A nanobody against an EthD domain-containing protein

A phenylalanine on a strand near the C-terminus stands out in this site, which spans strand and helix on an EthD domain-containing protein from an Actinomycetes bacterium. All structures and binding effects described here come from computation, not measurement.

Target: MTVKVHIWLRRKEGISPEDFREYWVNTHAPISRDGYEHLKGYDIHLVTKVPRDAEAPYDGLAVLTWEDRDGFGADMQSEVAKQGTDDLANFTSASGLLFVEEIPVK

Starting nanobody: QVQLQESGGGLVQAGGSLRLSCAASGQTFSLLYAGWFRQAPGKEREFVALIFPAIDFTYYADSVQGRFTISRDNAETTVYLQMNSLKPEDTAVYYCAARDFFFGPDGPPKDYWGQGTQVTVSS

A model of the two together, with the target as the first chain:
Amino acid sequence: MTVKVHIWLRRKEGISPEDFREYWVNTHAPISRDGYEHLKGYDIHLVTKVPRDAEAPYDGLAVLTWEDRDGFGADMQSEVAKQGTDDLANFTSASGLLFVEEIPVK
Amino acid sequence: QVQLQESGGGLVQAGGSLRLSCAASGQTFSLLYAGWFRQAPGKEREFVALIFPAIDFTYYADSVQGRFTISRDNAETTVYLQMNSLKPEDTAVYYCAARDFFFGPDGPPKDYWGQGTQVTVSS
């Protein structure tokens, strides 16, 4: 019923963590936030610190939520979806998408 | 890379049926969805149907809902479009399409398209 996806992102080589944050929040996210007719939630989770300064597996995680599958399908077939995926190359070097189940335990 | 090849188009009378096939080759397991779009002469390409195999979900354009069925062969990476109760308005070139969301060593995510197959529905 609800569709929730996690999109992990790695920062593009040669841009700073602050520029990565600024581009994502101010340029990339608005494509989906404003363009998807059925998107209900969009949260950005930036990696700020990894214990012992280890290498993080990604630099950020987008969490997007649709209330139902029909809204997800409508948005995914749209040109907004293409615009969003094309824009990834401007600030990322790798990404992937996971379908997830959210289980509130508190 | 993914390569898509359509087949099954042709000429059919209104009310008839056709089954389109799209054979996919390459790294198809990373695809978010596969589906069908169509383009009639003088019109923009329009969405017909999608299948999201990872979540077993199908989505249809309103104009074909209840008449067309998209499906997939579990053993092969072939996507089908069963078209029933065909109307002259369904006349178009039908394109198989797929999209991935994986941005990896081969570069950013891509849309993949077949070459198209003609469907002509006579009145």

Numbering is sequential along each chain, not by an antibody scheme. The phenylalanine is the target's F99, in the strand S93 to F99, and the site's helical residues lie between R69 and A89. Each candidate modifies the running best, initially the starting nanobody, and is compared with it.

The first candidate is Y59->S in CDR2, where the tyrosine lies against the target's D70, G73 and A74. Computed binding goes down. Serine only grazes the target's Q77, and is probably too short to cover the helix surface that small G73 and A74 leave open.

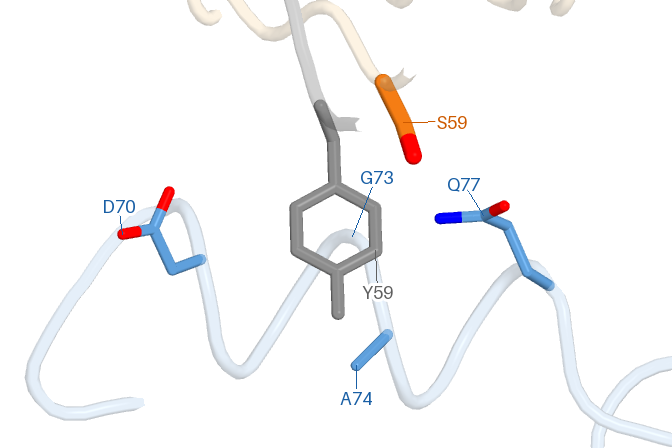
Y59->S near target D70, G73, A74 and Q77, with the old side chain gray, the new one orange and the target's residues blue. These views use one predicted model apiece and draw its polar contacts as dashes; some don't hold up in repeat predictions, and the text doesn't count them.

Y59->E puts an acid in place of the same ring over target D70, G73 and A74. Predicted affinity falls sharply. No reliable bound arrangement emerges, though losing the ring and bringing negative charge near D70 are plausible causes.

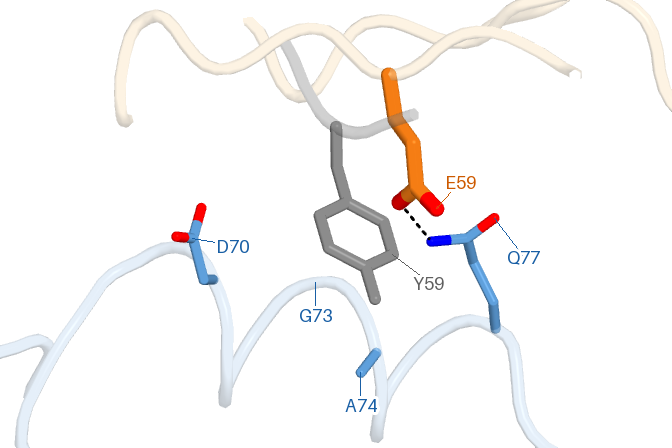
Y59->E with target D70, G73, A74 and Q77.

In CDR1, L32->F replaces a leucine that touches only the target's F99. It comes out ahead in the prediction and becomes the running best. The ring keeps F99 and reaches target F72, M76 and L97, apparently filling a hydrophobic hollow between helix and strand.

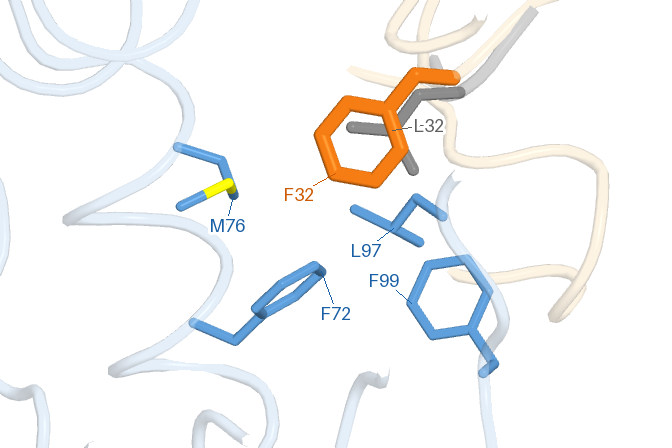
L32->F with target F72, M76, L97 and F99.

F103->T alters a CDR3 residue that rests against target L88, A89 and T92 to S95, with a main-chain hydrogen bond to S95. The candidate ranks lower. Threonine keeps that bond but none of the packing, suggesting that the ring contributes in this loop arrangement.

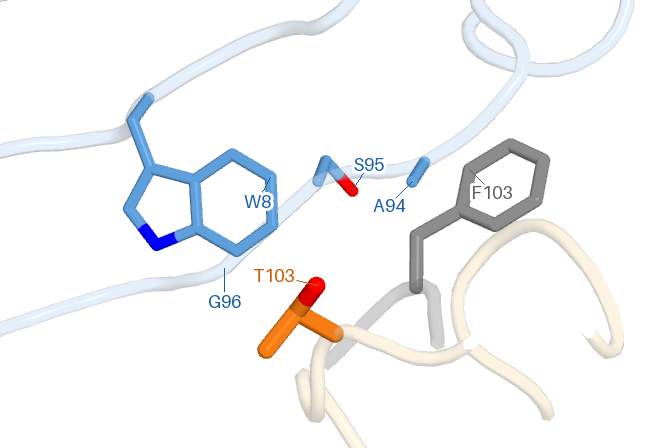
F103->T with target W8, A94, S95 and G96, the old binder laid onto the new pose.

F32->Y/L50->F/I55->V changes the ring among target F72, M76, L97 and F99, along with the CDR2 residues touching target Q77 and F99, respectively. Computed binding drops steeply. Y32 has no lasting contact, F50 meets target G73, M76 and Q77, and V55 stays on F99. The hollow may reject a hydroxyl, but the replacements cannot be judged separately.

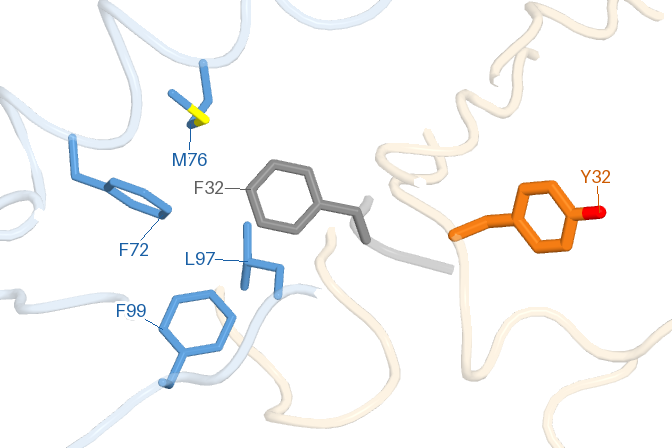
F32->Y with target F72, M76, L97 and F99.

L50->Y enlarges the CDR2 leucine beside the target's Q77. This comes out far behind in the prediction. Tyrosine touches target M76 as well as Q77, while the binder's F52 loses target G73. That loss also accompanies F50, so a ring here may crowd its neighbor.

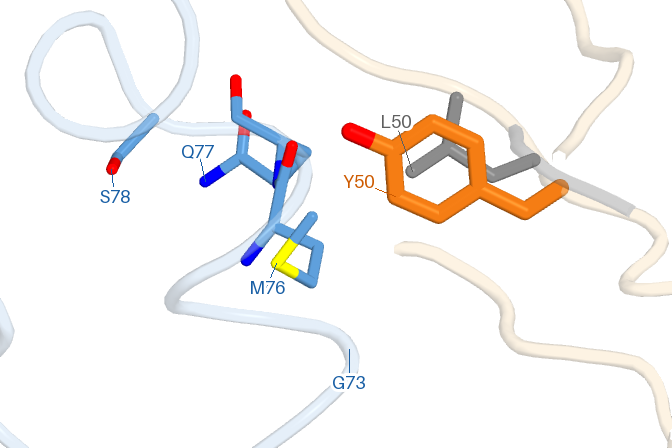
L50->Y with target G73, M76, Q77 and S78.

F32->S/F57->L/P109->I replaces the ring in the hollow, a CDR2 ring against target R69 and a CDR3 proline against target T85. The candidate ranks much lower. L57 retains R69 and adds target F72, and I109 retains T85, but S32 makes no stable contact. The emptied hollow is a likely cause, though this combination does not isolate it.

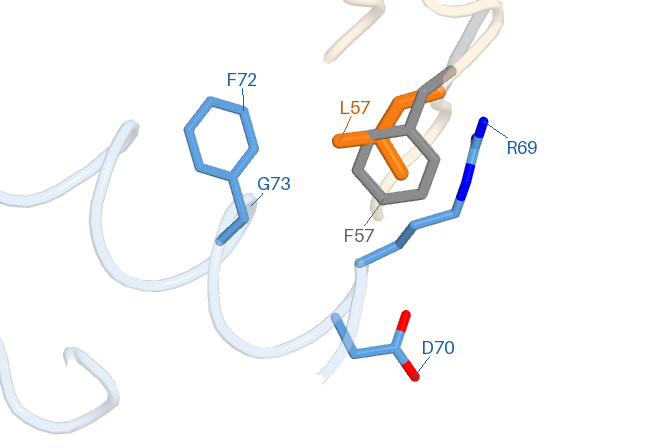
F57->L with target R69, D70, F72 and G73.

F52->Y adds a hydroxyl to the CDR2 ring lying on target F72, G73 and M76. Predicted affinity falls a long way. Tyrosine now touches target F72 and F99, and the binder's F32 loses F72 and M76. The polar tip seems to unsettle both rings in this nonpolar patch.

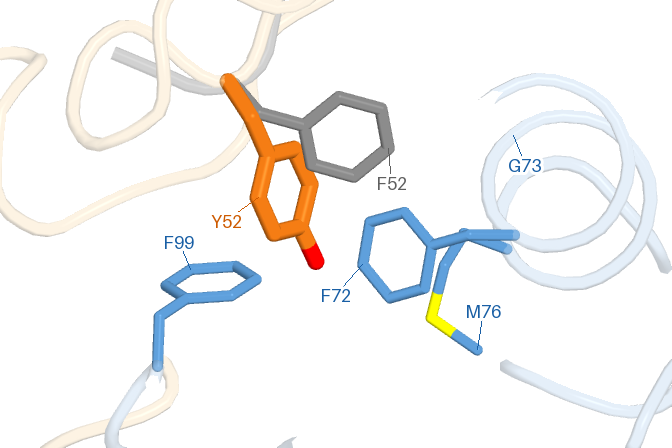
F52->Y with target F72, G73, M76 and F99.

With F52->E, the same ring over target F72, G73 and M76 gives way to a carboxylate. Computed binding goes down heavily. The complex cannot be modelled with confidence, which fits the expected cost of burying a charge on a hydrophobic surface.

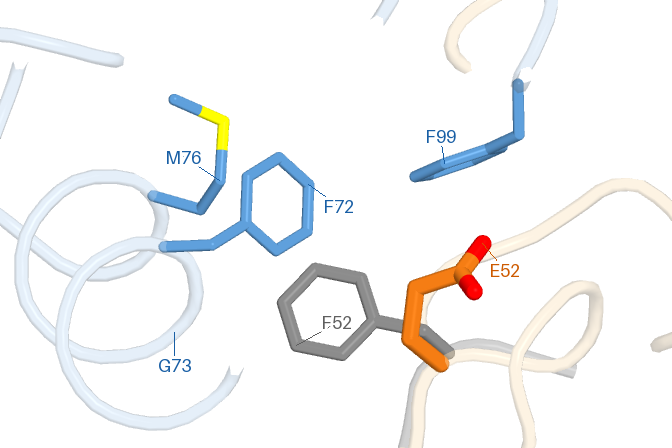
F52->E with target F72, G73, M76 and F99.

R99->G removes the CDR3 arginine side chain that lies along the target's K82. The candidate ranks far lower. Glycine makes no sustained contact, and its flexibility may also loosen the base of the loop.

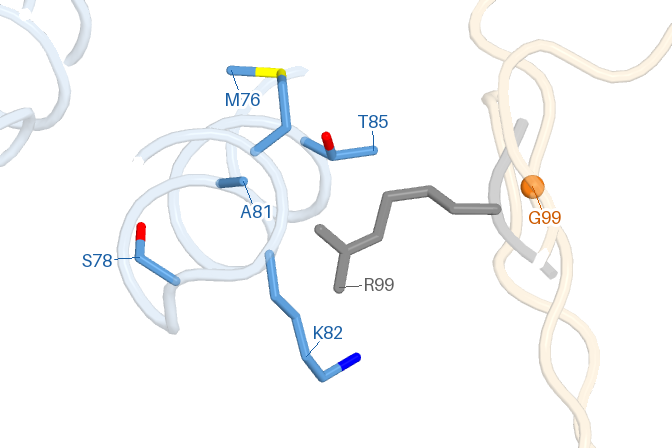
R99->G with target M76, S78, A81, K82 and T85.

R99->K exchanges that arginine beside target K82 for another long, basic residue. Predicted affinity rises, and this is the new running best. Lysine leaves K82, touches target A81 and hydrogen-bonds to target T85. It probably preserves the reach that glycine lacks while finding a better polar partner.

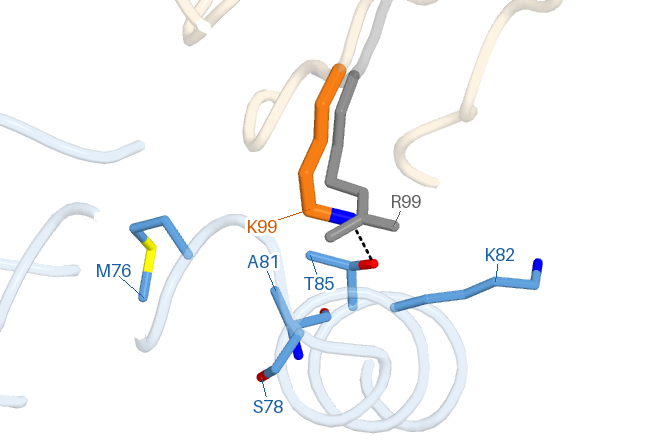
R99->K with target M76, S78, A81, K82 and T85.

F32->S now appears alone, replacing the ring among target F72, M76, L97 and F99. It comes out well behind in the prediction, by a wide margin. Serine again holds no contact, and the binder's A54 loses target F99. This replacement by itself is enough for a large loss, presumably because it leaves the hollow unfilled.

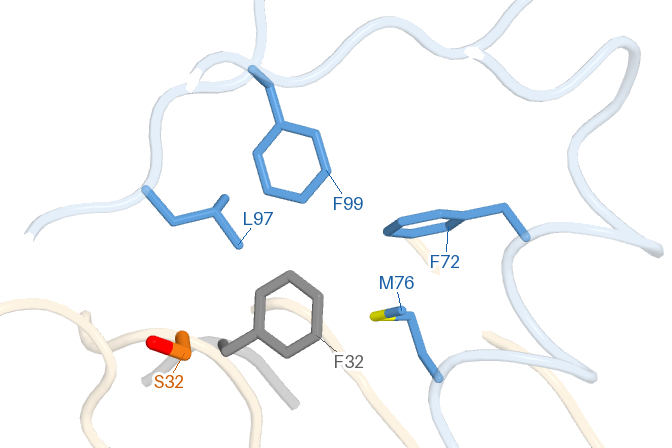
F32->S with target F72, M76, L97 and F99.

Y59->T puts a small, branched residue where tyrosine covers target D70, G73 and A74. Computed binding goes down sharply. Threonine merely brushes G73, so keeping a hydroxyl does not appear to compensate for the ring.

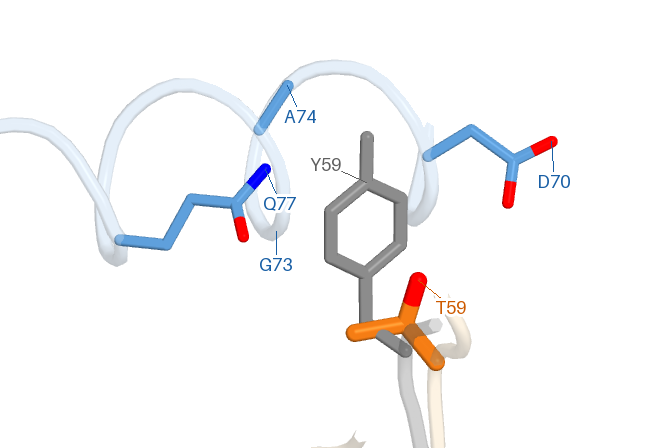
Y59->T with target D70, G73, A74 and Q77.

Y59->I offers a nonpolar side chain for that same stretch, target D70, G73 and A74. Predicted affinity falls steeply. Isoleucine reaches only G73. Taken together, the variants suggest that this surface needs tyrosine's broad, flat shape, although the contacts do not explain why serine costs less than the others.

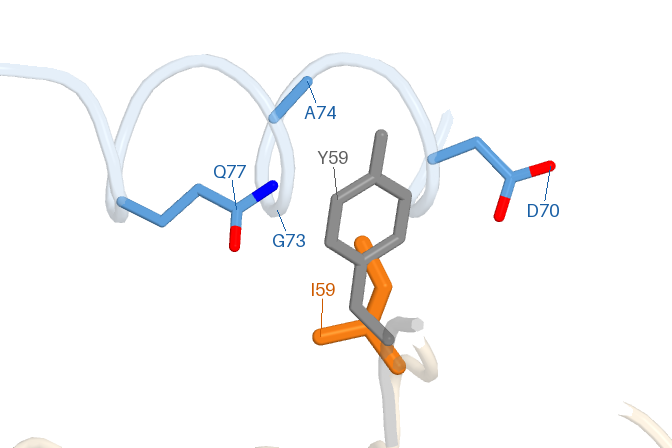
Y59->I with target D70, G73, A74 and Q77.

F101->H/F102->G/P109->V reworks CDR3, where F101 touches target T85 and L97, F102 skims target W8, S95 and G96, and P109 meets target T85 and L88. The candidate ranks higher and takes over as the running best. H101 pairs main chain to main chain with target L97 and makes a further hydrogen bond to its backbone. V109 hydrogen-bonds through its backbone to target S95 and lies along S95 to L97, G102 remains peripheral, and the binder's F103 moves to target L98. The loop seems to pair more extensively with the strand, helped perhaps by a backbone NH that proline lacks, but no single replacement can take the credit.

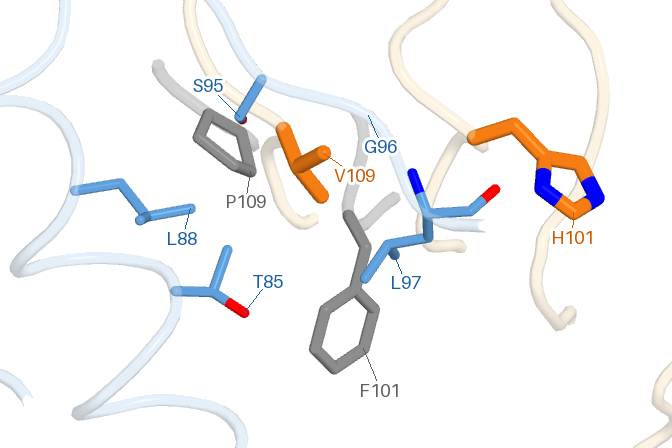
F101->H and P109->V with target T85, L88, S95, G96 and L97, the old binder laid onto the new pose.

F32->V shrinks the ring that now touches target V5, F72, L97 and F99. Computed binding drops greatly. Valine keeps only L97, while the binder's K99, H101 and V109 each lose a contact with that target residue. Hydrophobicity without enough size seems insufficient, and the ring may also support CDR3.

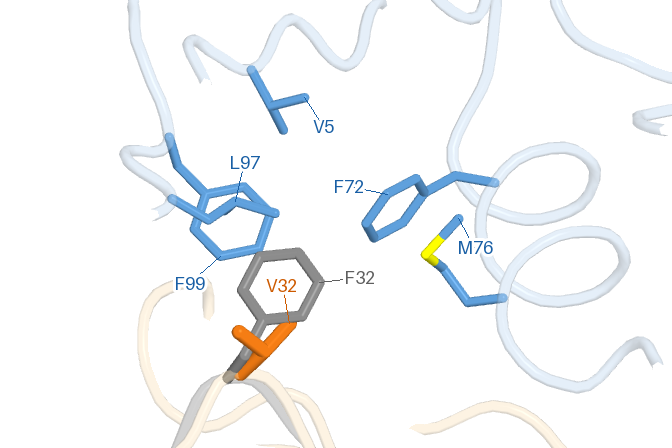
F32->V with target V5, F72, M76, L97 and F99.

The best design overall carries L32->F/R99->K/F101->H/F102->G/P109->V. It comes out far ahead of the start in the prediction, with a confidently modelled interface.

Its sequence: QVQLQESGGGLVQAGGSLRLSCAASGQTFSLFYAGWFRQAPGKEREFVALIFPAIDFTYYADSVQGRFTISRDNAETTVYLQMNSLKPEDTAVYYCAAKDHGFGPDGPVKDYWGQGTQVTVSS

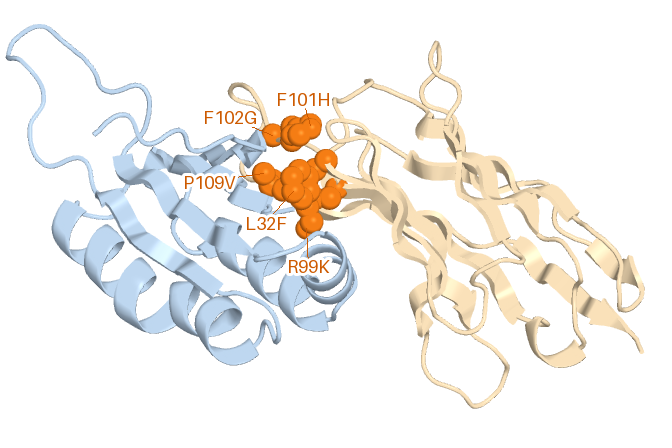
The whole final complex, with the target pale blue, the binder pale orange and side chains that differ from the start as orange spheres.

The predictions favor large nonpolar rings against the patch formed by target F72, M76, L97 and F99, with phenylalanine at binder positions 32 and 52. Small residues at 32 and polar or charged groups at 52 are best avoided. Along the target helix, they favor tyrosine at binder 59 over small, branched or acidic residues, leucine at 50 over tyrosine, and lysine at 99, within reach of target T85, over arginine or glycine.

At the target's S95 to L97, the predictions favor a CDR3 that makes backbone hydrogen bonds, with H101, G102 and V109 supported only as a set. The binder's F103 is preferred to threonine, though that comparison precedes the loop's rearrangement. The binder's D111, initially salt-bridged to target K82, ends up near target D86, a like-charge pairing whose effect remains untested.